Designing a nanobody against GlpE

The target is the thiosulfate sulfurtransferase GlpE from Pseudomonadota.

Target sequence: MNNPPMYKEIEAEAAAKLITDSRVTIVDIRDTDAYQAGHLESAIQLNDSTLSEFLDQTSRENTLLVYCYHGISSAGAASFFIDQGFDDVSHIVGGFQAWKDRDLPTT

Starting nanobody, numbered sequentially along the chain: EVQLVESGGGVVQPGGSLRLSCVASRIDVGDYTMAWYRQTPGNQRDWLATILHYGMTAYADSVKGRFTVSRDNAKNTVYLQMNSLRPEDTALYYCRDFNKNYWGQGTLVTVSS

Folding the sequences together gives this model.
Amino acid sequence: MNNPPMYKEIEAEAAAKLITDSRVTIVDIRDTDAYQAGHLESAIQLNDSTLSEFLDQTSRENTLLVYCYHGISSAGAASFFIDQGFDDVSHIVGGFQAWKDRDLPTT
Amino acid sequence: EVQLVESGGGVVQPGGSLRLSCVASRIDVGDYTMAWYRQTPGNQRDWLATILHYGMTAYADSVKGRFTVSRDNAKNTVYLQMNSLRPEDTALYYCRDFNKNYWGQGTLVTVSS
Repeated sequence: MNNPPMYKEIEAEAAAKLITDSRVTIVDIRDTDAYQAGHLESAIQLNDSTLSEFLDQTSRENTLLVYCYHGISSAGAASFFIDQGFDDVSHIVGGFQAWKDRDLPTT
Repeated sequence: EVQLVESGGGVVQPGGSLRLSCVASRIDVGDYTMAWYRQTPGNQRDWLATILHYGMTAYADSVKGRFTVSRDNAKNTVYLQMNSLRPEDTALYYCRDFNKNYWGQGTLVTVSS
């Protein structure tokens, strides 16, 4: 049996280019305080009350970009999304911290 | 190397409850995405429940409302509370780490009707 599709690890600048070049569903898995303090434009915050609905209503054809604060939990989340049937999933190495360190846009 | 050790399986009557434990070593379950699966003979492992870093949880439709995943970071342990058990829940239950893709050895749950 072949392994399932793998998620992609991409750097913050490559993530910014991906967002510009394609239609990407951006998923922020940080807590609410972190999201409110600053996040990627158009990012959807996931939490206990929205995760099930997101999984139920999001087309598996969507390209996902997942990030957390430091890139540790988003790797596991990306792997989970692959297991749930998304086959085009990336996460940001170094997370939101790396995004900010590169002075990339936030809202 | 990462080790995941499941326990708490056993024989239970329909309608009964069990709590499974998955004790982890060499990873911090609080930082990781952890999940439970089950497997019957001749079939692939079926996903049941996942718990993410901030405690977000997701469940397969077949177990929603009956099973609850949780963790205790001080004990480095992930739990699966199984209520209202049915004969079709009879299976070998596995813990999985999505970050490094390790699996436990499994713990057997038998629900006799």

All structures and binding effects described here are computed predictions, and none has been tested in the lab.

1. A58S/R96E was predicted to impair binding severely. In the starting design, binder Ala58 in CDR2 rested against target Leu51, and Arg96 in CDR3 formed a salt bridge with target Asp83. The mutant could not be placed with confidence. Putting one acid opposite another is a plausible cause, but the more polar serine may also have contributed.

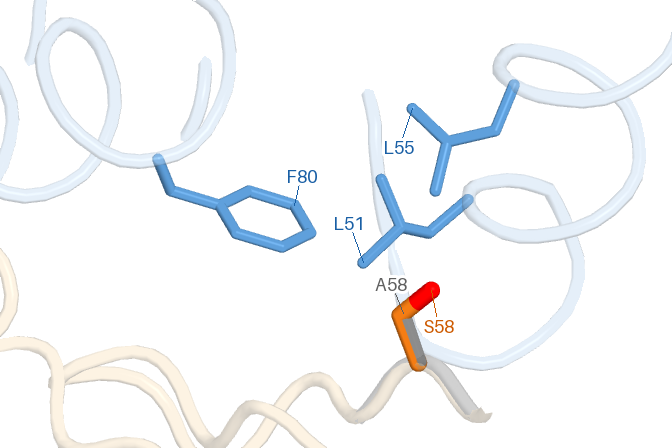
A58S laid onto the earlier design's pose near target Leu51, Leu55 and Phe80, with the old side chain gray, the new one orange and target residues blue. These views use one predicted model apiece and draw its polar contacts as dashes; the text follows the consensus of the predictions, so the two can differ.

2. H53N was predicted to improve binding. Histidine at this CDR2 position simply lay against target Ser73, whereas asparagine kept the contact and added a hydrogen bond. A compact amide seems well suited to this polar spot. The mutant became the current lead.

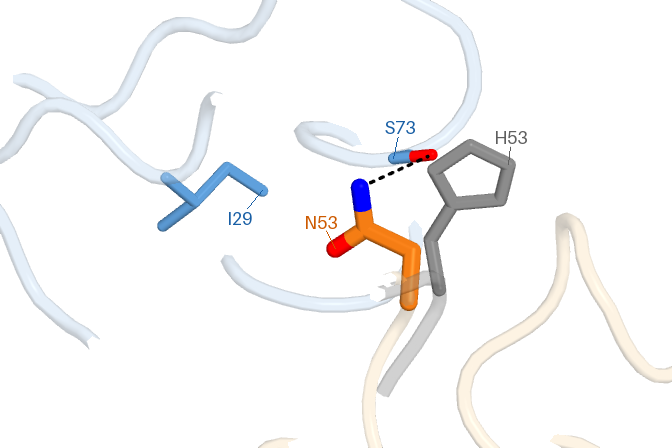
H53N with target Ile29 and Ser73.

3. With G55D, predicted binding improved over the current lead, and the change was carried forward. Both glycine and aspartate at this CDR2 position only grazed target Asp48, so direct contacts do not explain the gain. The neighboring binder Met56 picked up a contact with target Leu51, which could reflect a small adjustment of the loop.

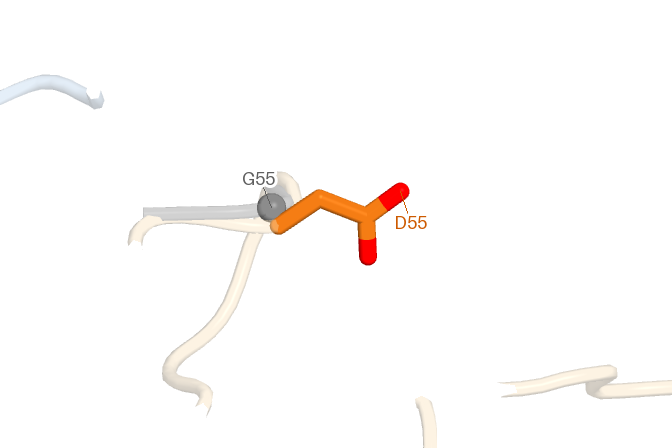
G55D, with no target residue close enough to be drawn.

4. D55G/N99D was predicted to impair binding sharply and was dropped. In CDR3, Asn99 had hydrogen-bonded to the backbone of target Ile72 and packed against Gly76. Aspartate, which lacks the amide's hydrogen-bond donor, kept only a faint contact with Gly76. Binder Asn53 regained a bond to target Ser73 that the lead had lost, but binder Asp31 and Thr33 lost their bonds to the target and Tyr54 left target Asp31. Since the mutant also undid G55D, the blame cannot go to position 99 alone.

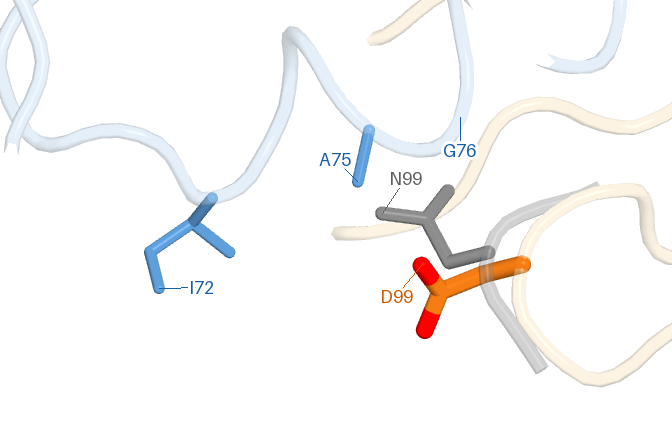
N99D with target Ile72, Ala75 and Gly76.

5. Y32H/Y54L was predicted to improve binding and took over as the current lead. In CDR1, Tyr32 had packed against target Ile72, which histidine hardly reached. In CDR2, Leu54 covered target Arg30 and Asp31 just as tyrosine had, so that contact did not require a ring. Binder Met56 also lost touch with target Leu51. Nothing in these contacts accounts for the gain, and neither change was tested alone.

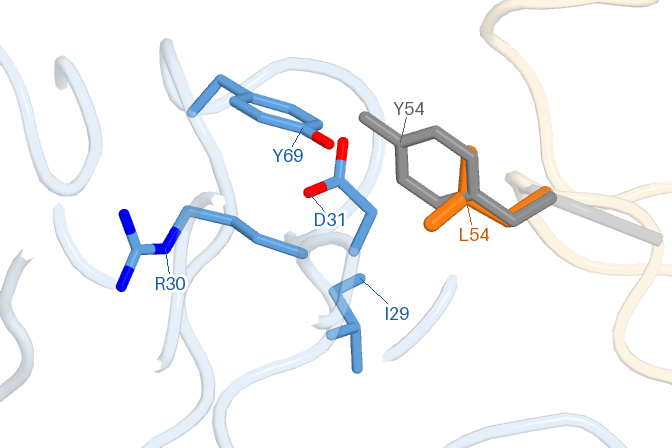
Y54L with target Ile29, Arg30, Asp31 and Tyr69.

6. D31N left predicted binding essentially unchanged, so the lead kept its aspartate. Either side chain at this CDR1 position lay against target Ile72 while the binder backbone bonded to target Ser73. Neither interaction calls for a negative charge, which probably explains the tolerance. Binder Asn53 lost its packing against target Ile29 at no evident cost.

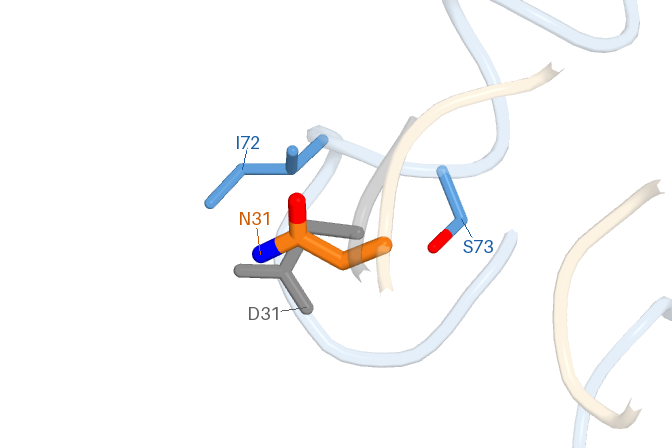
Binder D31N with target Ile72 and Ser73.

7. D55G/F98L was predicted to impair binding and was set aside. Phe98 in CDR3 had spread across target Gly76, Ser79, Phe80 and Asp83. Leucine kept the backbone hydrogen bond to Ser79 and the packing on Ser79 and Phe80, but no longer covered Gly76 or Asp83. Binder Ala58 also traded target Leu51 for Phe80. A smaller side chain may fill this helical surface less well, though the loss of binder Asp55 could also explain the decline.

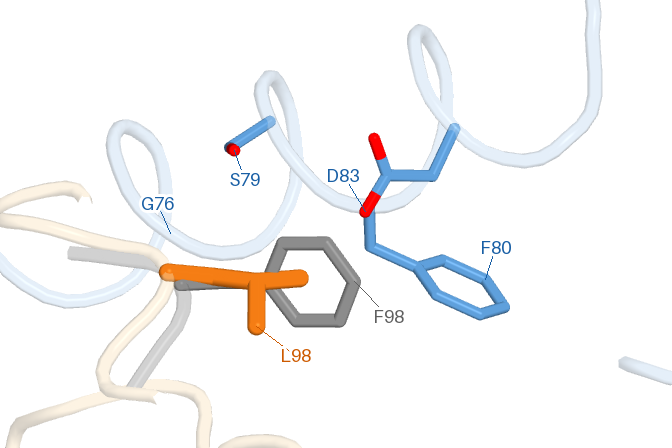
F98L with target Gly76, Ser79, Phe80 and Asp83.

8. For F98Y, the prediction was binding on a par with the current lead, which stayed in place. Tyrosine covered the same target residues as phenylalanine, although the backbone bond to Ser79 disappeared, as did the contacts of binder Ala58 with target Leu51 and binder Asn99 with target Gly76. Broad coverage by an aromatic ring thus seemed to matter more than that particular bond.

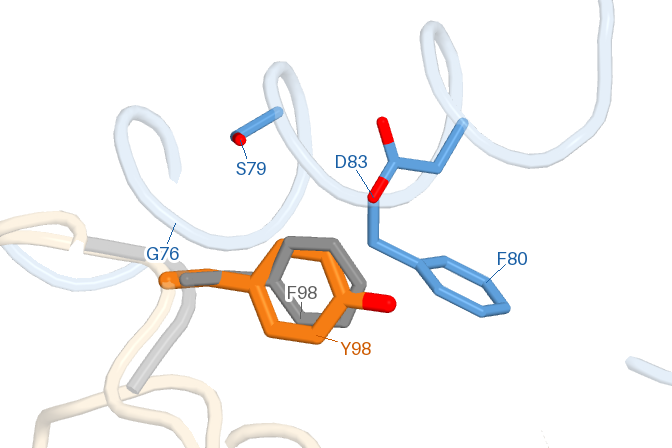
F98Y with target Gly76, Ser79, Phe80 and Asp83.

9. D31N/F98E was predicted to impair binding drastically, and it was discarded. No reliable complex emerged, so there were no new contacts to inspect. Because D31N alone had been neutral, F98E was the likely cause. It replaced the ring lying against target Phe80 with a negative charge close to target Asp83.

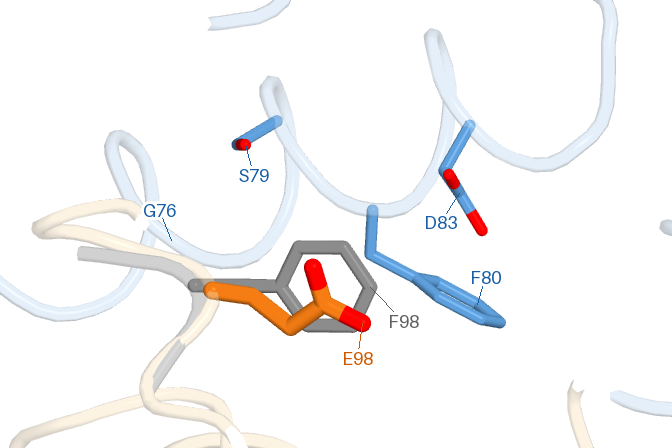
F98E laid onto the earlier design's pose, with target Gly76, Ser79, Phe80 and Asp83.

10. T57Y was predicted to impair binding relative to the current lead. Thr57 in CDR2 had hydrogen-bonded to target Asp48 through both its backbone and its side chain. Tyrosine lost those bonds and merely brushed target Leu51. Both residues carry a hydroxyl, but threonine holds it near the backbone, apparently where Asp48 can use it. The threonine stayed.

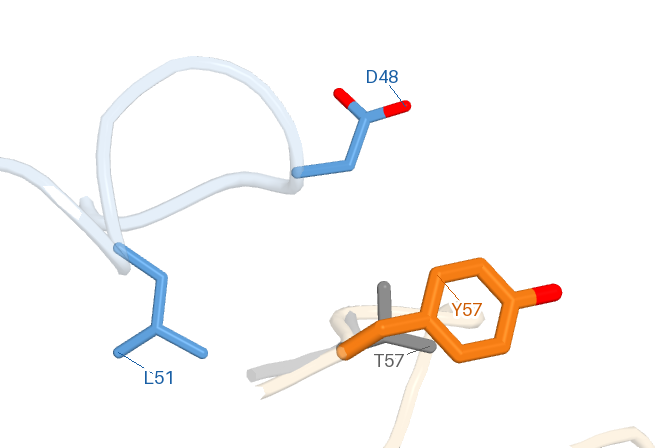
T57Y with target Asp48 and Leu51.

11. A large impairment of binding was predicted for N99V, which was not kept. Valine has no polar side-chain group to replace the bond from Asn99 to the backbone of target Ile72, and it made only a marginal contact with target Gly76. Aspartate had lost the same interactions in mutant 4. Together, these results suggest that the position needs a hydrogen-bond donor of about asparagine's reach.

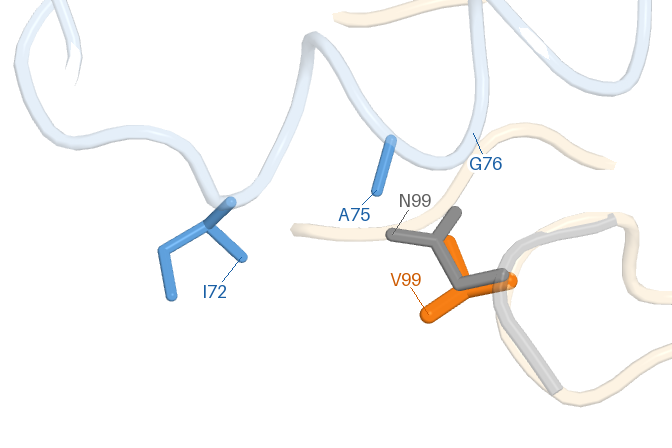
N99V with target Ile72, Ala75 and Gly76.

12. N53W was also predicted to impair binding heavily. In the current lead, Asn53 bonded to the backbone of target Ile29 and packed against Ile29 and Ser73. Tryptophan reached target Ile29, Leu51, Ala77, Phe80 and Phe81 and bonded to the backbone of Leu46, while binder Met56 regained target Leu51. Elsewhere, however, binder Thr33 lost its bond to target Ala77, and the framework residues Tyr37 and Trp47 lost their holds on target Asp83 and Phe80, respectively. The bulky ring probably made room for itself at the expense of the wider interface, and Asn53 was retained.

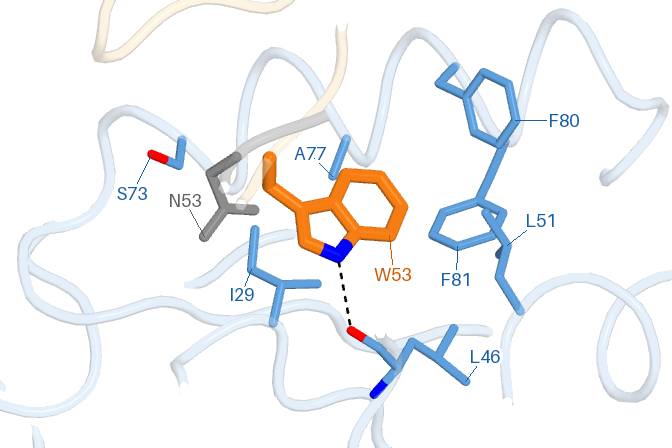
N53W with target Ile29, Leu46, Leu51, Ser73, Ala77, Phe80 and Phe81.

13. L52K was predicted to impair binding profoundly and was rejected. Leu52 in CDR2 had nestled against target Ala77 and Phe80, whereas the lysine mutant had no trustworthy bound arrangement. Burying a charge against such a nonpolar patch, with no partner to compensate for the water it sheds, is probably costly.

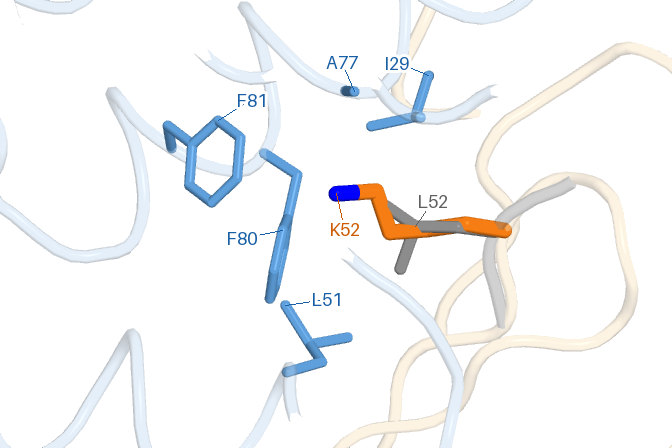
L52K laid onto the earlier design's pose, with target Ile29, Leu51, Ala77, Phe80 and Phe81.

14. Combining T33I/L52V was predicted to impair binding greatly, and neither change was kept. Thr33 in CDR1 had packed against target Gly76 and bonded to the backbone of Ala77. Isoleucine touched both residues but had no hydroxyl for the bond. The shorter Val52 contacted target Leu51 instead of Ala77 and Phe80. Binder Thr57 also lost its bonds to target Asp48, and Asn53 its packing against target Ile29. Either change could have unsettled the fit, so staying hydrophobic at position 52 was no guarantee of success.

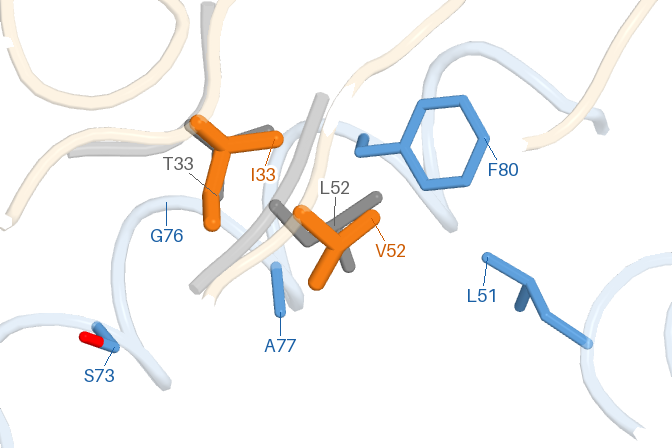
T33I/L52V with target Leu51, Ser73, Gly76, Ala77 and Phe80.

15. V29I made no appreciable difference to predicted binding and was not adopted. Neither valine nor isoleucine at this CDR1 position kept a steady contact with the target, which fits the neutral result of so conservative a swap. Binder Leu52 exchanged its contact with target Ala77 for one with Leu51, without apparent consequence.

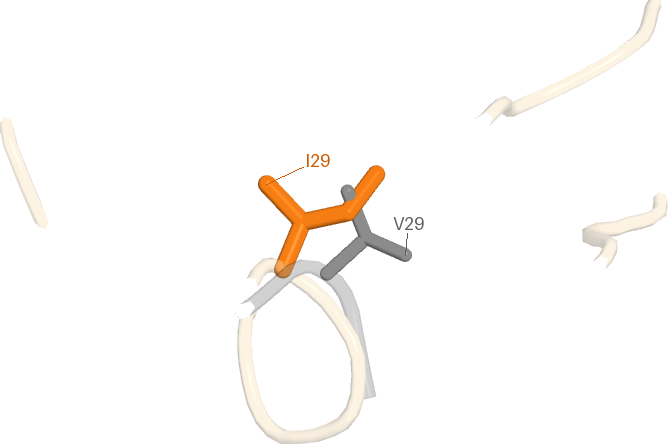
Binder V29I, with no target residue close enough to be drawn.

16. M56P was predicted to impair binding, so methionine stayed. Its long, flexible side chain in CDR2 had stretched along target Ile29, Leu46, Asn47 and Asp48, whereas proline touched only Asn47 and Leu51. Nearby, binder Leu52 left target Ala77 and Phe80 for Leu51, Thr33 gained target Phe80, and Asn53 switched its hydrogen bond from target Ile29 to Ser73. Proline's short reach and constrained backbone may both have disturbed the loop's fit.

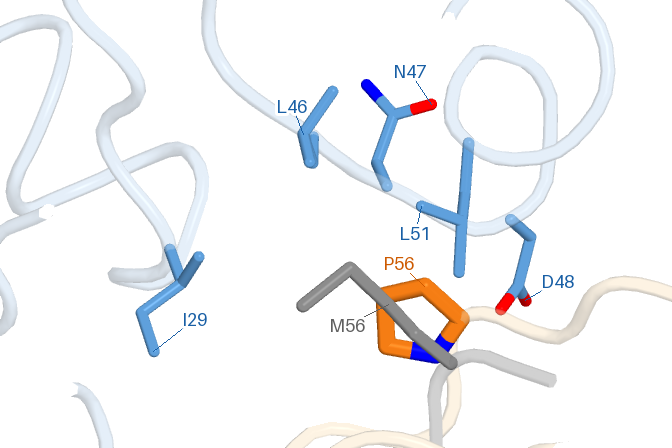
M56P with target Ile29, Leu46, Asn47, Asp48 and Leu51.

17. For D55Y, the models predicted greatly impaired binding, and the current lead stood. Like glycine and aspartate before it, tyrosine only skimmed target Asp48. Its binder neighbor Leu54, however, lost contact with target Arg30 and Asp31. As with G55D, the effect seemed indirect, perhaps acting through the shape of CDR2.

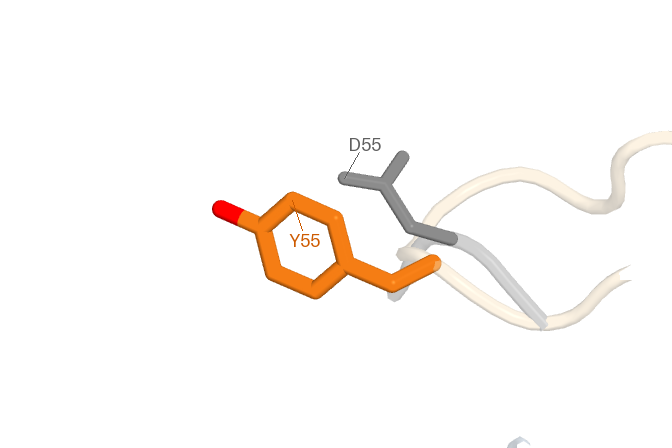
D55Y, with no target residue close enough to be drawn.

The best design overall was mutant 5, carrying Y32H/H53N/Y54L/G55D. It was predicted to bind far better than the starting nanobody, with a confidently modeled interface.

Final sequence: EVQLVESGGGVVQPGGSLRLSCVASRIDVGDHTMAWYRQTPGNQRDWLATILNLDMTAYADSVKGRFTVSRDNAKNTVYLQMNSLRPEDTALYYCRDFNKNYWGQGTLVTVSS

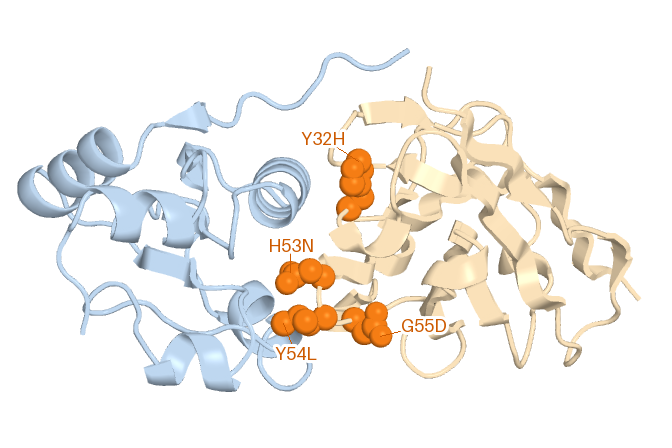
The final complex, with the target pale blue, the binder pale orange and the side chains that differ from the start shown as orange spheres.

Along the GlpE helix from Ile72 to Gln84, the predictions favored nonpolar packing flanked by well-placed polar groups. That meant an aromatic ring, phenylalanine or tyrosine, at binder position 98, leucine at 52, and the amide of Asn99 bonding to the target backbone. Binder Thr33 supplied another bond to that backbone and Arg96 paired with target Asp83, though both were changed only in double mutants. Binder Tyr37, Trp47 and Thr50 also met this helix but were never varied.

Against the target loops around Ile29 and Asp48, the models preferred a compact asparagine at binder position 53, a long, flexible methionine at 56 and threonine's short hydroxyl at 57. Aspartate was the best residue tried at 55, despite making almost no direct contact. His32 and Leu54 helped as a pair, while binder positions 29 and 31 tolerated conservative changes.

The predictions argued against acidic side chains facing target Asp83, lysine on the Ala77 and Phe80 patch, proline at binder position 56, bulky rings at 53, 55 or 57, and loss of the hydrogen-bond donor at 99. Above all, they favored side chains that fit locally while leaving the surrounding contacts intact.